# Side-chain changes in a minibinder against an Imperialibacter 4'-phosphopantetheinyl transferase domain-containing protein

The surface covered by the binder ran across several helices and loops to a pair of strands, with aromatic side chains lying among charged ones. It belonged to a 4'-phosphopantetheinyl transferase domain-containing protein from Imperialibacter.

Target sequence: MIGIDIVDLTDPLLKPRSQREISFISHPNDRCPKGTDDETHYWLLWAAKEAIFKAERSDQAFSPKEIEVHYVEAIDDRLHYRGKWLNEINGYSILKKDNIISVAATANIAAVKWKTFMLNTSNQSQELRDSFQREMGPGYQVLSDVAGLPTVRHNGTTTPASVSHHHHLGIVAWMES

Starting binder sequence: NEELYQELKAWLEIHSSDYNEFEMEKFIDSIMEDVRDELTPEEFERIIAMLKEDLRQHLREHN

The two are predicted to dock like this:
């Protein structure tokens, strides 16, 4: 299973987080990359926890305080982390000036691909699917499985997928087949 | 406590983009437990009801 999250750091609502807000998402064992400020730590943890939650595909409610995230190393543009919630899971985040992307997978994370899109309409979920198909071509679709979870179909093959959108940004992740 | 309500509302608006109504209502329940000891029982029930109604109204507008 895979999970993806995107945070648009240009969202004006992303004011500095209060200690109360930090406590909403913090696990005692969370560990952030060195050399980043506290605001960046908050969103790196949030994005990873969202990606982990989506990748585990549980029927439990999202409770970020129960999800442990330990950023372990930076390799190139990827901040690698280990997550611990229902299972141990690997992931990475990409920190850019204007956004954070976080990717988690229960297996084969090297086969996960993703694409980002600018979103401009009020129906962001539909706009994201349309943008993906337009960019990738008529052989690609974002679909829902019988449980309502996103999948990507390419040339008759369906693979696990994850989607996310925030403010002006959207992202589609899928397994390469 | 109007200030707390506005803070929680703003936080939920930022963090809710990927969630359905059921998941968001559970999320509201979770964060309200973190602030329960700062509120009277009457304030707690009022704020949680207001946040859930804000959520339902938001979903109706984007349905």
């Amino acid at each position: 299973m895979i999970g993806i999250d995107i945070v648009d750091l240009t969202d004006p609502l992303l004011k500095p987080r209060s200690q109360r807000e930090i406590s909403f998402i913090s696990h005692p064992n969370d560990r952030c990359p060195k050399g980043t400020d506290d605001e960046t730590h908050y969103w790196l943890l949030w994005a990873a926890k969202e990606a982990i939650f989506k990748a585990e595909r549980s029927d439990q409610a999202f409770s970020p305080k129960e999800i442990e995230v330990h950023y372990v190393e930076a390799i190139d543009d990827r901040l690698h982390y280990r997550g611990k919630w229902l299972n141990e899971i690997n992931g990475y985040s990409i920190l850019k000036k204007d956004n954070i992307i976080s990717v988690a997978a229960t297996a084969n994370i090297a086969a996960v691909k993703w694409k980002t899109f600018m979103l401009n309409t009020s129906n962001q979920s539909q706009e994201l699917r349309d943008s993906f198909q337009r960019e990738m071509g008529p052989g690609y679709q974002v679909l829902s499985d019988v449980a309502g979870l996103p999948t990507v179909r390419h040339n008759g093959t369906t693979t696990p997928a994850s989607v996310s959108h925030h403010h002006h940004l959207g992202i589609v992740a899928w397994m390469e087949s | 406590n109007e200030e707390l309500y506005q803070e929680l509302k703003a936080w939920l608006e930022i963090h809710s983009s990927d969630y359905n109504e059921f998941e968001m209502e559970k999320f509201i329940d979770s964060i309200m437990e973190d602030v329960r000891d700062e509120l009277t029982p009457e304030e707690f029930e009022r704020i949680i009801a207001m946040l859930k109604e804000d959520l339902r109204q938001h979903l109706r507008e984007h349905n």

All structures and effects described here were computed, and none was measured experimentally. The 63-residue binder met the target through its first two helices and the loop joining them. Each variant was compared with the parent sequence, meaning the best design up to that point.

## 1. S17T

S17T, in the binder's connecting loop, was predicted to leave binding essentially unchanged. Serine had formed a hydrogen bond to the backbone of target H165 and rested against that residue. Threonine, which also carries a hydroxyl, kept the bond but not the packing. The change was not adopted.

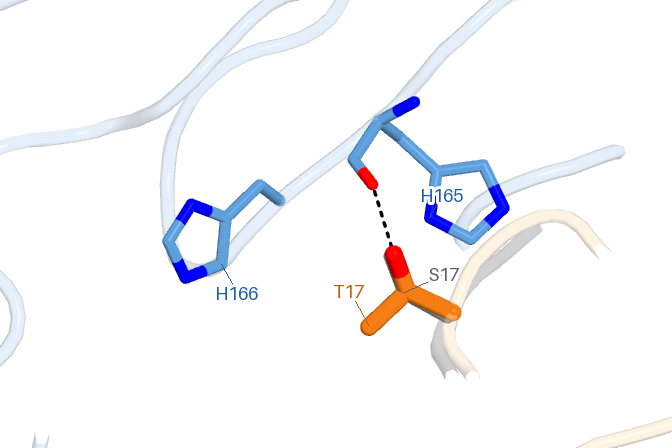
S17T beside target H165 and H166, with the old side chain in gray, the new one in orange and target residues in blue. Dashes in these pictures mark polar contacts in a single prediction; some don't hold up in repeat predictions, and the text doesn't count them.

## 2. H15N

In helix 1, H15N was predicted to weaken binding. Histidine had lain against target Y42, W43 and W46 and formed a hydrogen bond to Y42, whereas the asparagine variant could not be placed reliably on the target. A small amide probably could not replace a ring among these aromatic side chains, and histidine stayed.

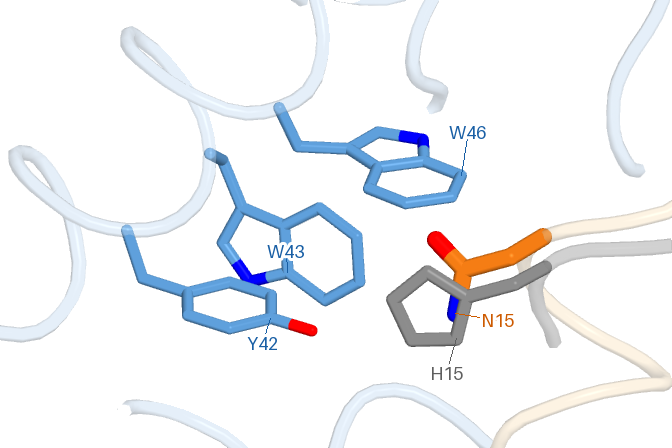
H15N with target Y42, W43 and W46.

## 3. I31V

Shortening a helix 2 side chain through I31V made little difference to predicted binding. Both isoleucine and valine leaned on target F24, suggesting that the smaller branched residue supplied enough nonpolar surface. The parent sequence was retained.

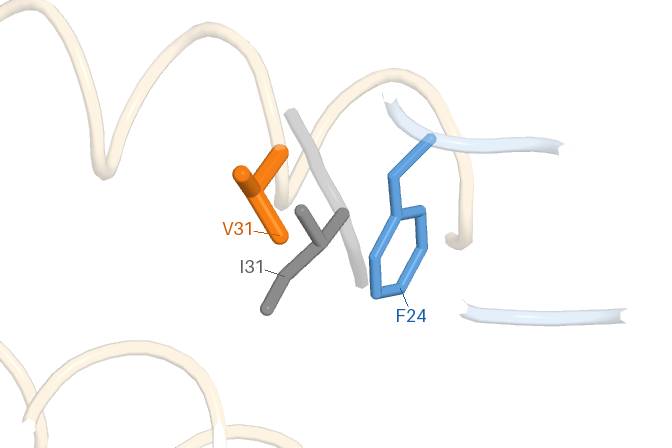
I31V next to target F24.

## 4. I14W

The helix 1 change I14W was predicted to diminish binding. Isoleucine had nestled against target L13, L14 and W43, but no dependable arrangement of the complex emerged with tryptophan. Its large ring system may have been too bulky for this hydrophobic patch. The variant was set aside.

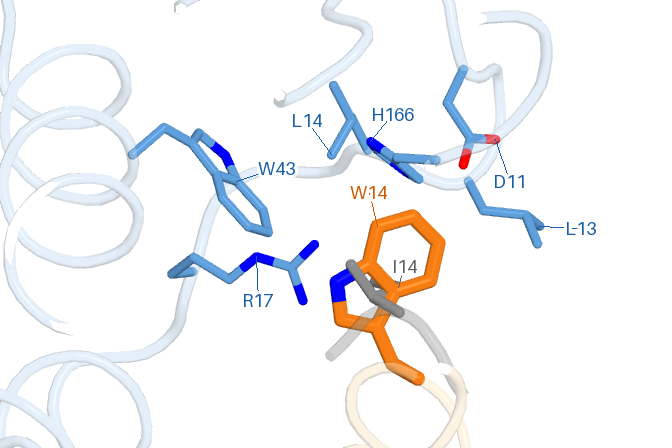
I14W among target residues including L13, L14 and W43.

## 5. W11M

With W11M in helix 1, predicted binding stayed about level. Methionine preserved tryptophan's packing against target E21 and F24 but lacked its hydrogen bond to target Y42. Elsewhere, binder E23 came to rest on target F53, and binder S17 stopped packing against target H165. A flexible nonpolar chain thus appeared adequate here, although it was not carried forward.

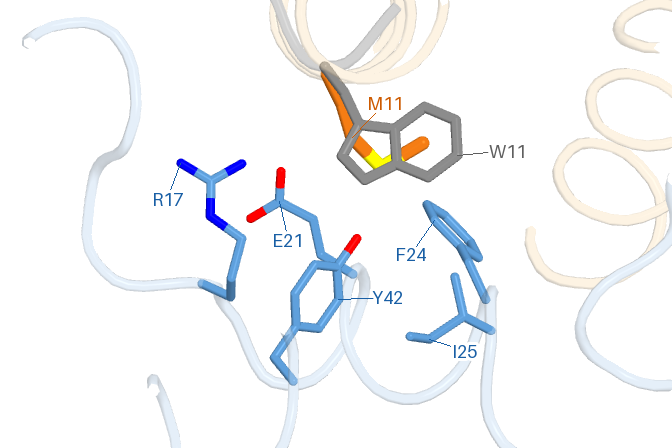
W11M with target R17, E21, F24, I25 and Y42.

## 6. L4K

L4K, near the beginning of helix 1, was predicted to weaken binding. Leucine had lain alongside target R20, and with lysine the binder's placement became uncertain. Repulsion between lysine and arginine was one possible cause, and the loss of leucine's nonpolar bulk was another. Leucine was kept.

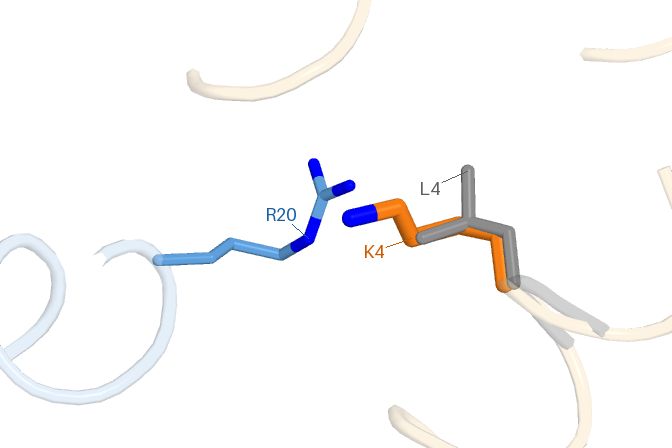
L4K near target R20, with the variant superimposed on the parent's pose.

## 7. L4A

L4A was predicted to diminish binding as well. It removed most of the side chain that had met target R20, and again no trustworthy model of the complex resulted. Because alanine is uncharged, repulsion could not account for both variants at this position. Leucine's bulk seemed the likelier common factor, whether it served the interface or the binder's own fold. The parent sequence stood.

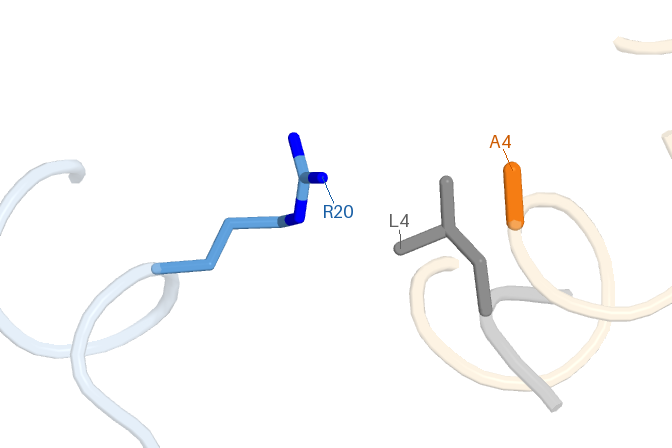
L4A beside target R20.

## 8. D34S

In helix 2, D34S had no appreciable effect on predicted binding. Aspartate had touched target F24 and formed a salt bridge with target K65, while serine only grazed them. Binder E7 gained packing against target R20, and binder S30 gained a hydrogen bond to the backbone of target F62, which may have offset the loss. Aspartate remained.

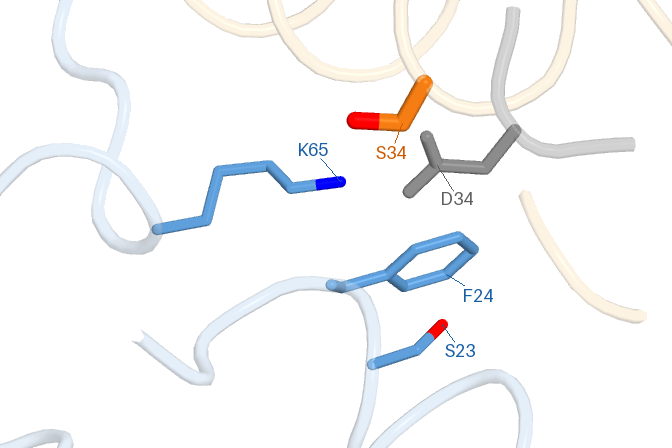
D34S with target S23, F24 and K65.

## 9. E38L

E38L, further along helix 2, was predicted neither to strengthen nor to weaken binding. Glutamate's salt bridge to target R20 gave way to a marginal contact by leucine. The ion pair apparently contributed little, as is common where water competes for charged groups. The change was dropped.

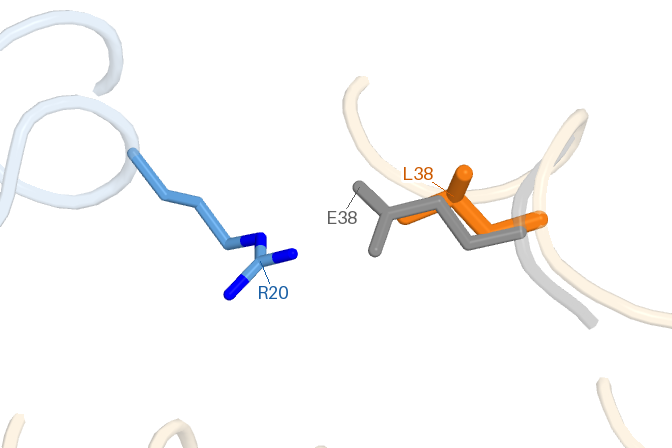
E38L near target R20.

## 10. Y19H

Y19H, in the connecting loop, was predicted to boost binding greatly. Like tyrosine, histidine formed a hydrogen bond to target E50 and sat against target E50 and F62, but it also reached target F53. Binder W11 and E23 gained packing against target I25 and F53, respectively, while binder V35 lost contact with target F24.

The smaller ring may have fitted more closely between the phenylalanines while still offering a hydrogen-bond donor to the glutamate. This variant became the parent sequence.

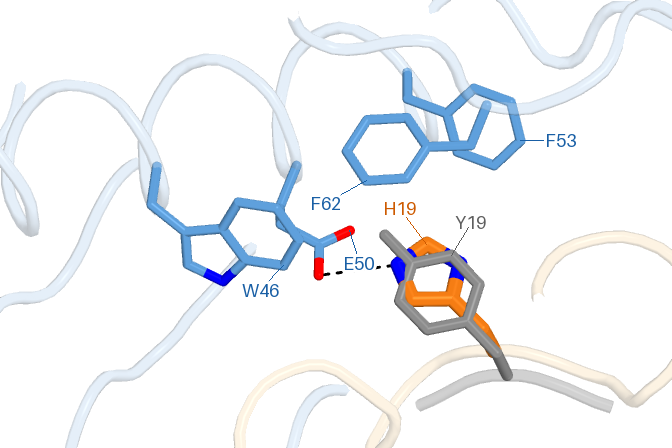
Y19H among target W46, E50, F53 and F62.

## 11. W11R

W11R was predicted to weaken binding severely. In the parent sequence, tryptophan had covered target E21, F24 and I25 and formed a hydrogen bond to target Y42; with arginine, no convincing binding arrangement was found. Although target E21 offered an opposite charge, placing a charged group against the neighboring nonpolar residues was probably costly. The variant was discarded.

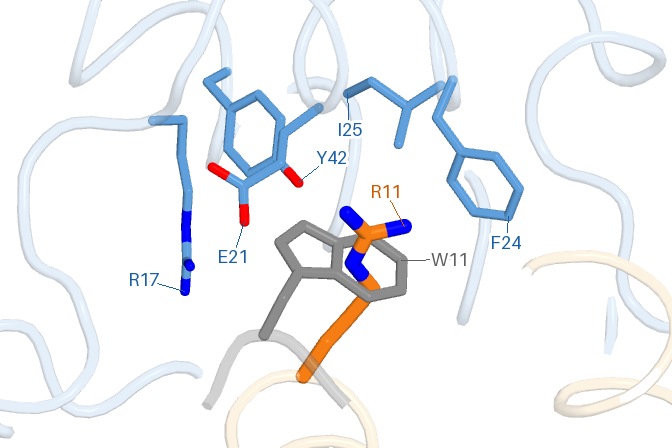
W11R with target R17, E21, F24, I25 and Y42.

## 12. I14L

The helix 1 change I14L was predicted to strengthen binding. Isoleucine in the current parent sequence packed only against target L13, whereas leucine engaged target L13, L14 and W43. Binder L4 meanwhile lost its contact with target R20, suggesting that this contact was not itself essential.

Leucine branches further from the backbone than isoleucine and generally suits helices better, so it may have filled the patch without the crowding suspected for tryptophan. The parent sequence now carried Y19H+I14L.

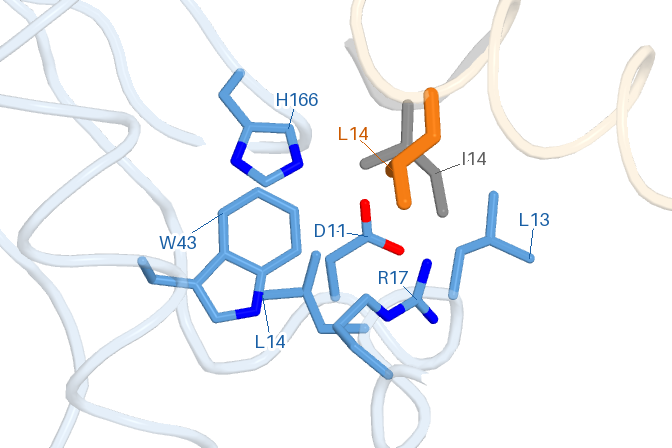
I14L among target residues including L13, L14 and W43.

## 13. K26R

Predicted binding held steady with K26R in helix 2. Lysine and arginine each rested on target A61, and the larger charged group found no additional partner. Lysine was retained.

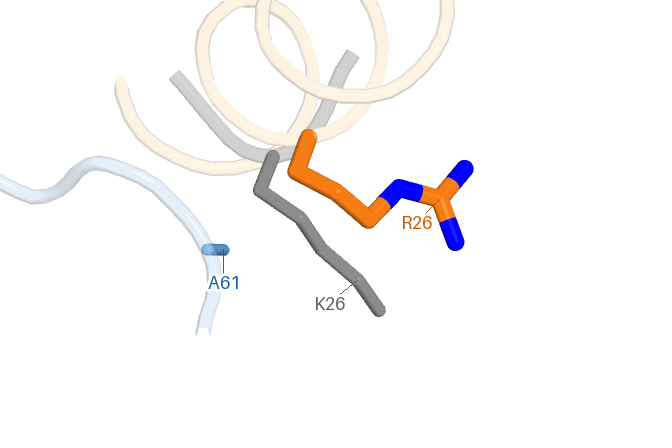
K26R beside target A61.

## 14. E23R

Reversing a charge in helix 2 through E23R was predicted to diminish binding. Arginine lay against target F53 as glutamate had, but binder H19 lost its own contact with that ring. Binder L4 regained target R20, and binder D18 no longer sat near the like charge of target E50. These apparent benefits may have been outweighed by a disturbed fit of the connecting loop. Glutamate stayed.

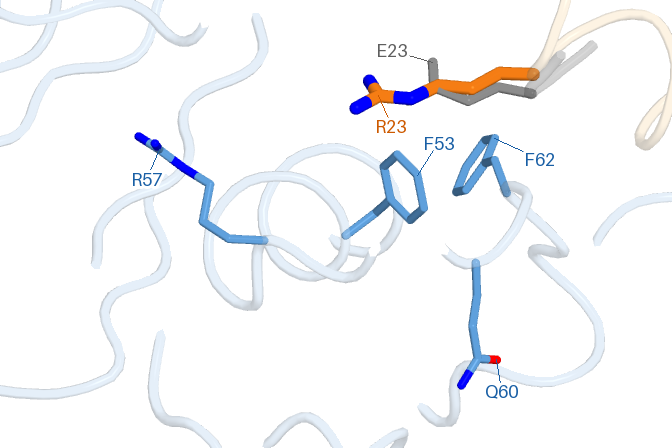
E23R with target F53, R57, Q60 and F62.

## 15. W11F

W11F was predicted to boost binding. Phenylalanine kept the packing against target E21 and F24 while giving up the contact with target I25 and the hydrogen bond to target Y42. In helix 2, binder E23 gained a backbone-to-backbone hydrogen bond with target F62, and binder K26 gained contact with target S63 and a salt bridge to target E66.

The more compact ring may have let the binder settle so that helix 2 met the target more fully. Y19H+I14L+W11F became the parent sequence.

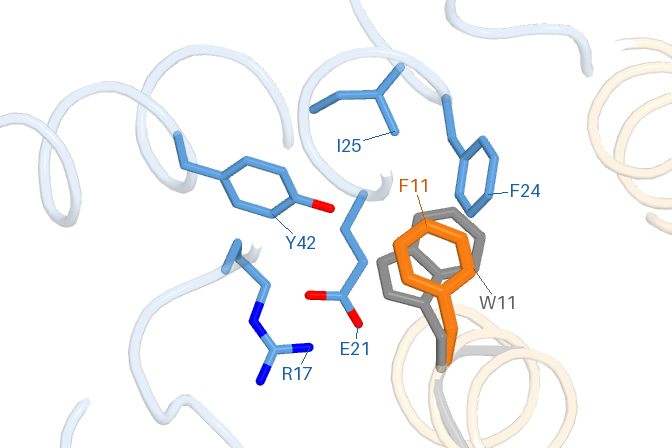
W11F with target R17, E21, F24, I25 and Y42.

## 16. K26R

Repeated on the updated parent sequence, K26R again left predicted binding much the same. Arginine reproduced lysine's contacts with target A61 and S63 and its salt bridge to target E66. Either long, positively charged side chain seemed to serve, and lysine was kept.

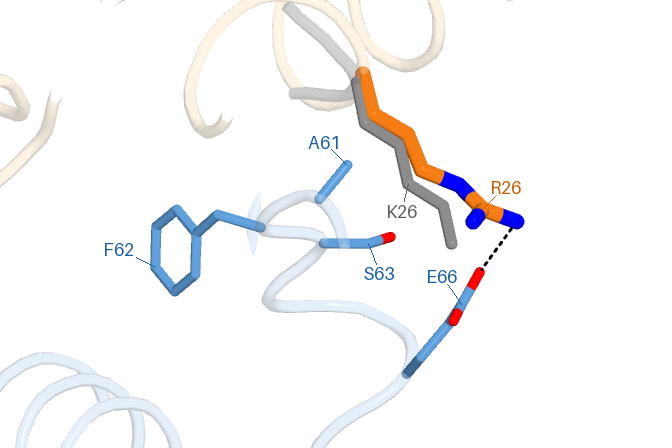
K26R alongside target A61, F62, S63 and E66.

## 17. E23Q

E23Q was predicted to be roughly neutral for binding. Glutamine maintained both the packing against target F53 and the backbone hydrogen bond with target F62. The negative charge therefore appeared dispensable, and arginine's earlier penalty more likely reflected its size or positive charge. The parent sequence was unchanged.

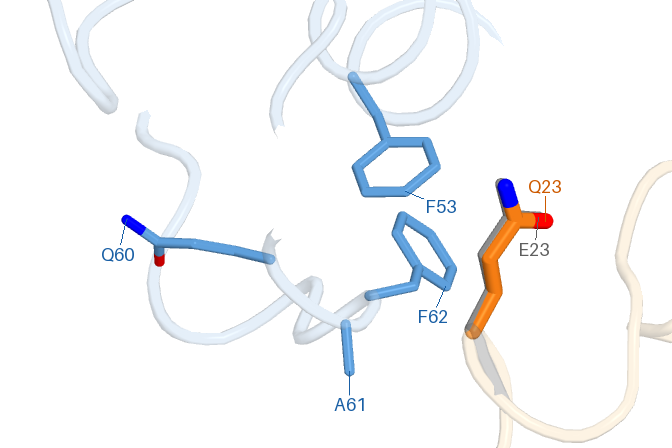
E23Q with target F53, Q60, A61 and F62.

## 18. F11I

F11I was predicted to diminish binding sharply. Isoleucine still touched target E21 and F24, so its direct contacts did not explain the drop. Elsewhere, binder F27 lost its packing against target F62, binder H15 gained packing against target Y42, and binder D18 was no longer close to target E50.

Since methionine had been tolerated here in the starting design, the missing ring was probably not the whole cause. Isoleucine's branching next to the backbone may have fitted poorly. Phenylalanine was retained.

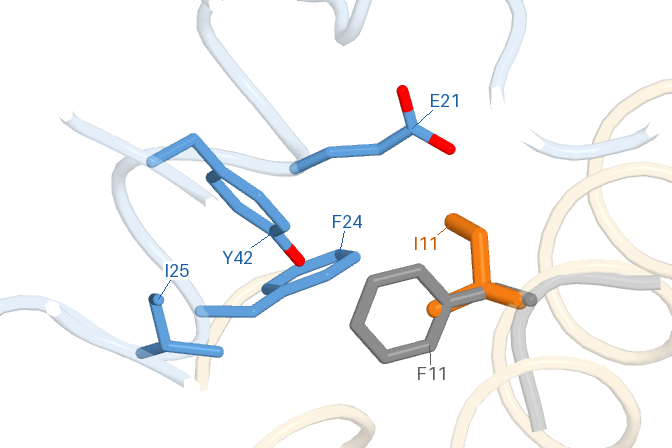
F11I with target E21, F24, I25 and Y42.

## 19. L59I

L59I, in helix 3, produced no clear shift in predicted binding. Neither side chain made lasting contact with the target, consistent with a conservative change away from the interface. It was not adopted.

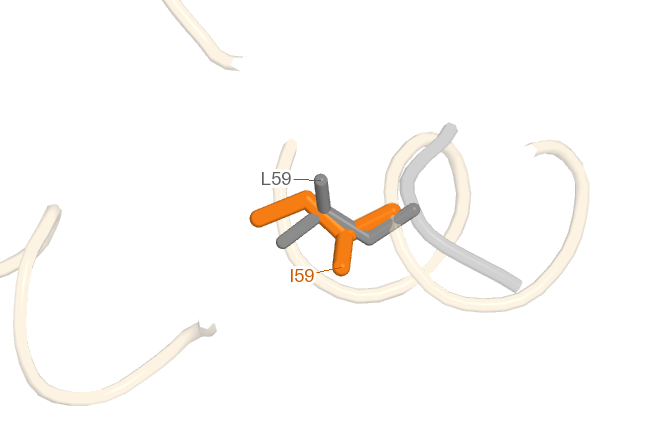
L59I, with no target residue near enough to be drawn.

## The resulting design

The best design overall was Y19H+I14L+W11F. It was predicted to bind far more strongly than the starting design, and its interface was modelled with confidence.

Final binder sequence: NEELYQELKAFLELHSSDHNEFEMEKFIDSIMEDVRDELTPEEFERIIAMLKEDLRQHLREHN

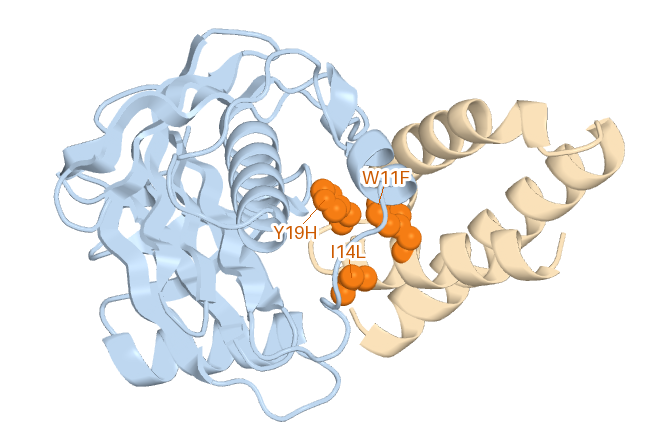
The final complex, with the target in pale blue, the binder in pale orange and the side chains changed by Y19H+I14L+W11F as orange spheres.

## What the predictions favored

In binder helix 1, the predictions favored carefully sized side chains against the target's nonpolar residues. Position 11 did best with phenylalanine against target E21 and F24, and position 14 with leucine against target L13, L14 and W43. Histidine was preferred to asparagine at position 15, beside target Y42, W43 and W46. Leucine was favored at position 4, although it lacked a target contact in the final model.

In the binder's loop, histidine at position 19 gave the largest predicted gain, pairing a hydrogen bond to target E50 with packing against target F53 and F62. Binder D18 formed a salt bridge with target K54, and binder F27 lay across a nonpolar patch including target W46, F62 and P64, but neither was varied. Binder positions 17, 23, 26 and 31 tolerated similar side chains, and the salt bridges at positions 34 and 38 could each be given up at little predicted cost.

The choices that the predictions disfavored in the binder were arginine or isoleucine at position 11 above all, followed by tryptophan at 14, asparagine at 15, arginine at 23, and lysine or alanine at 4.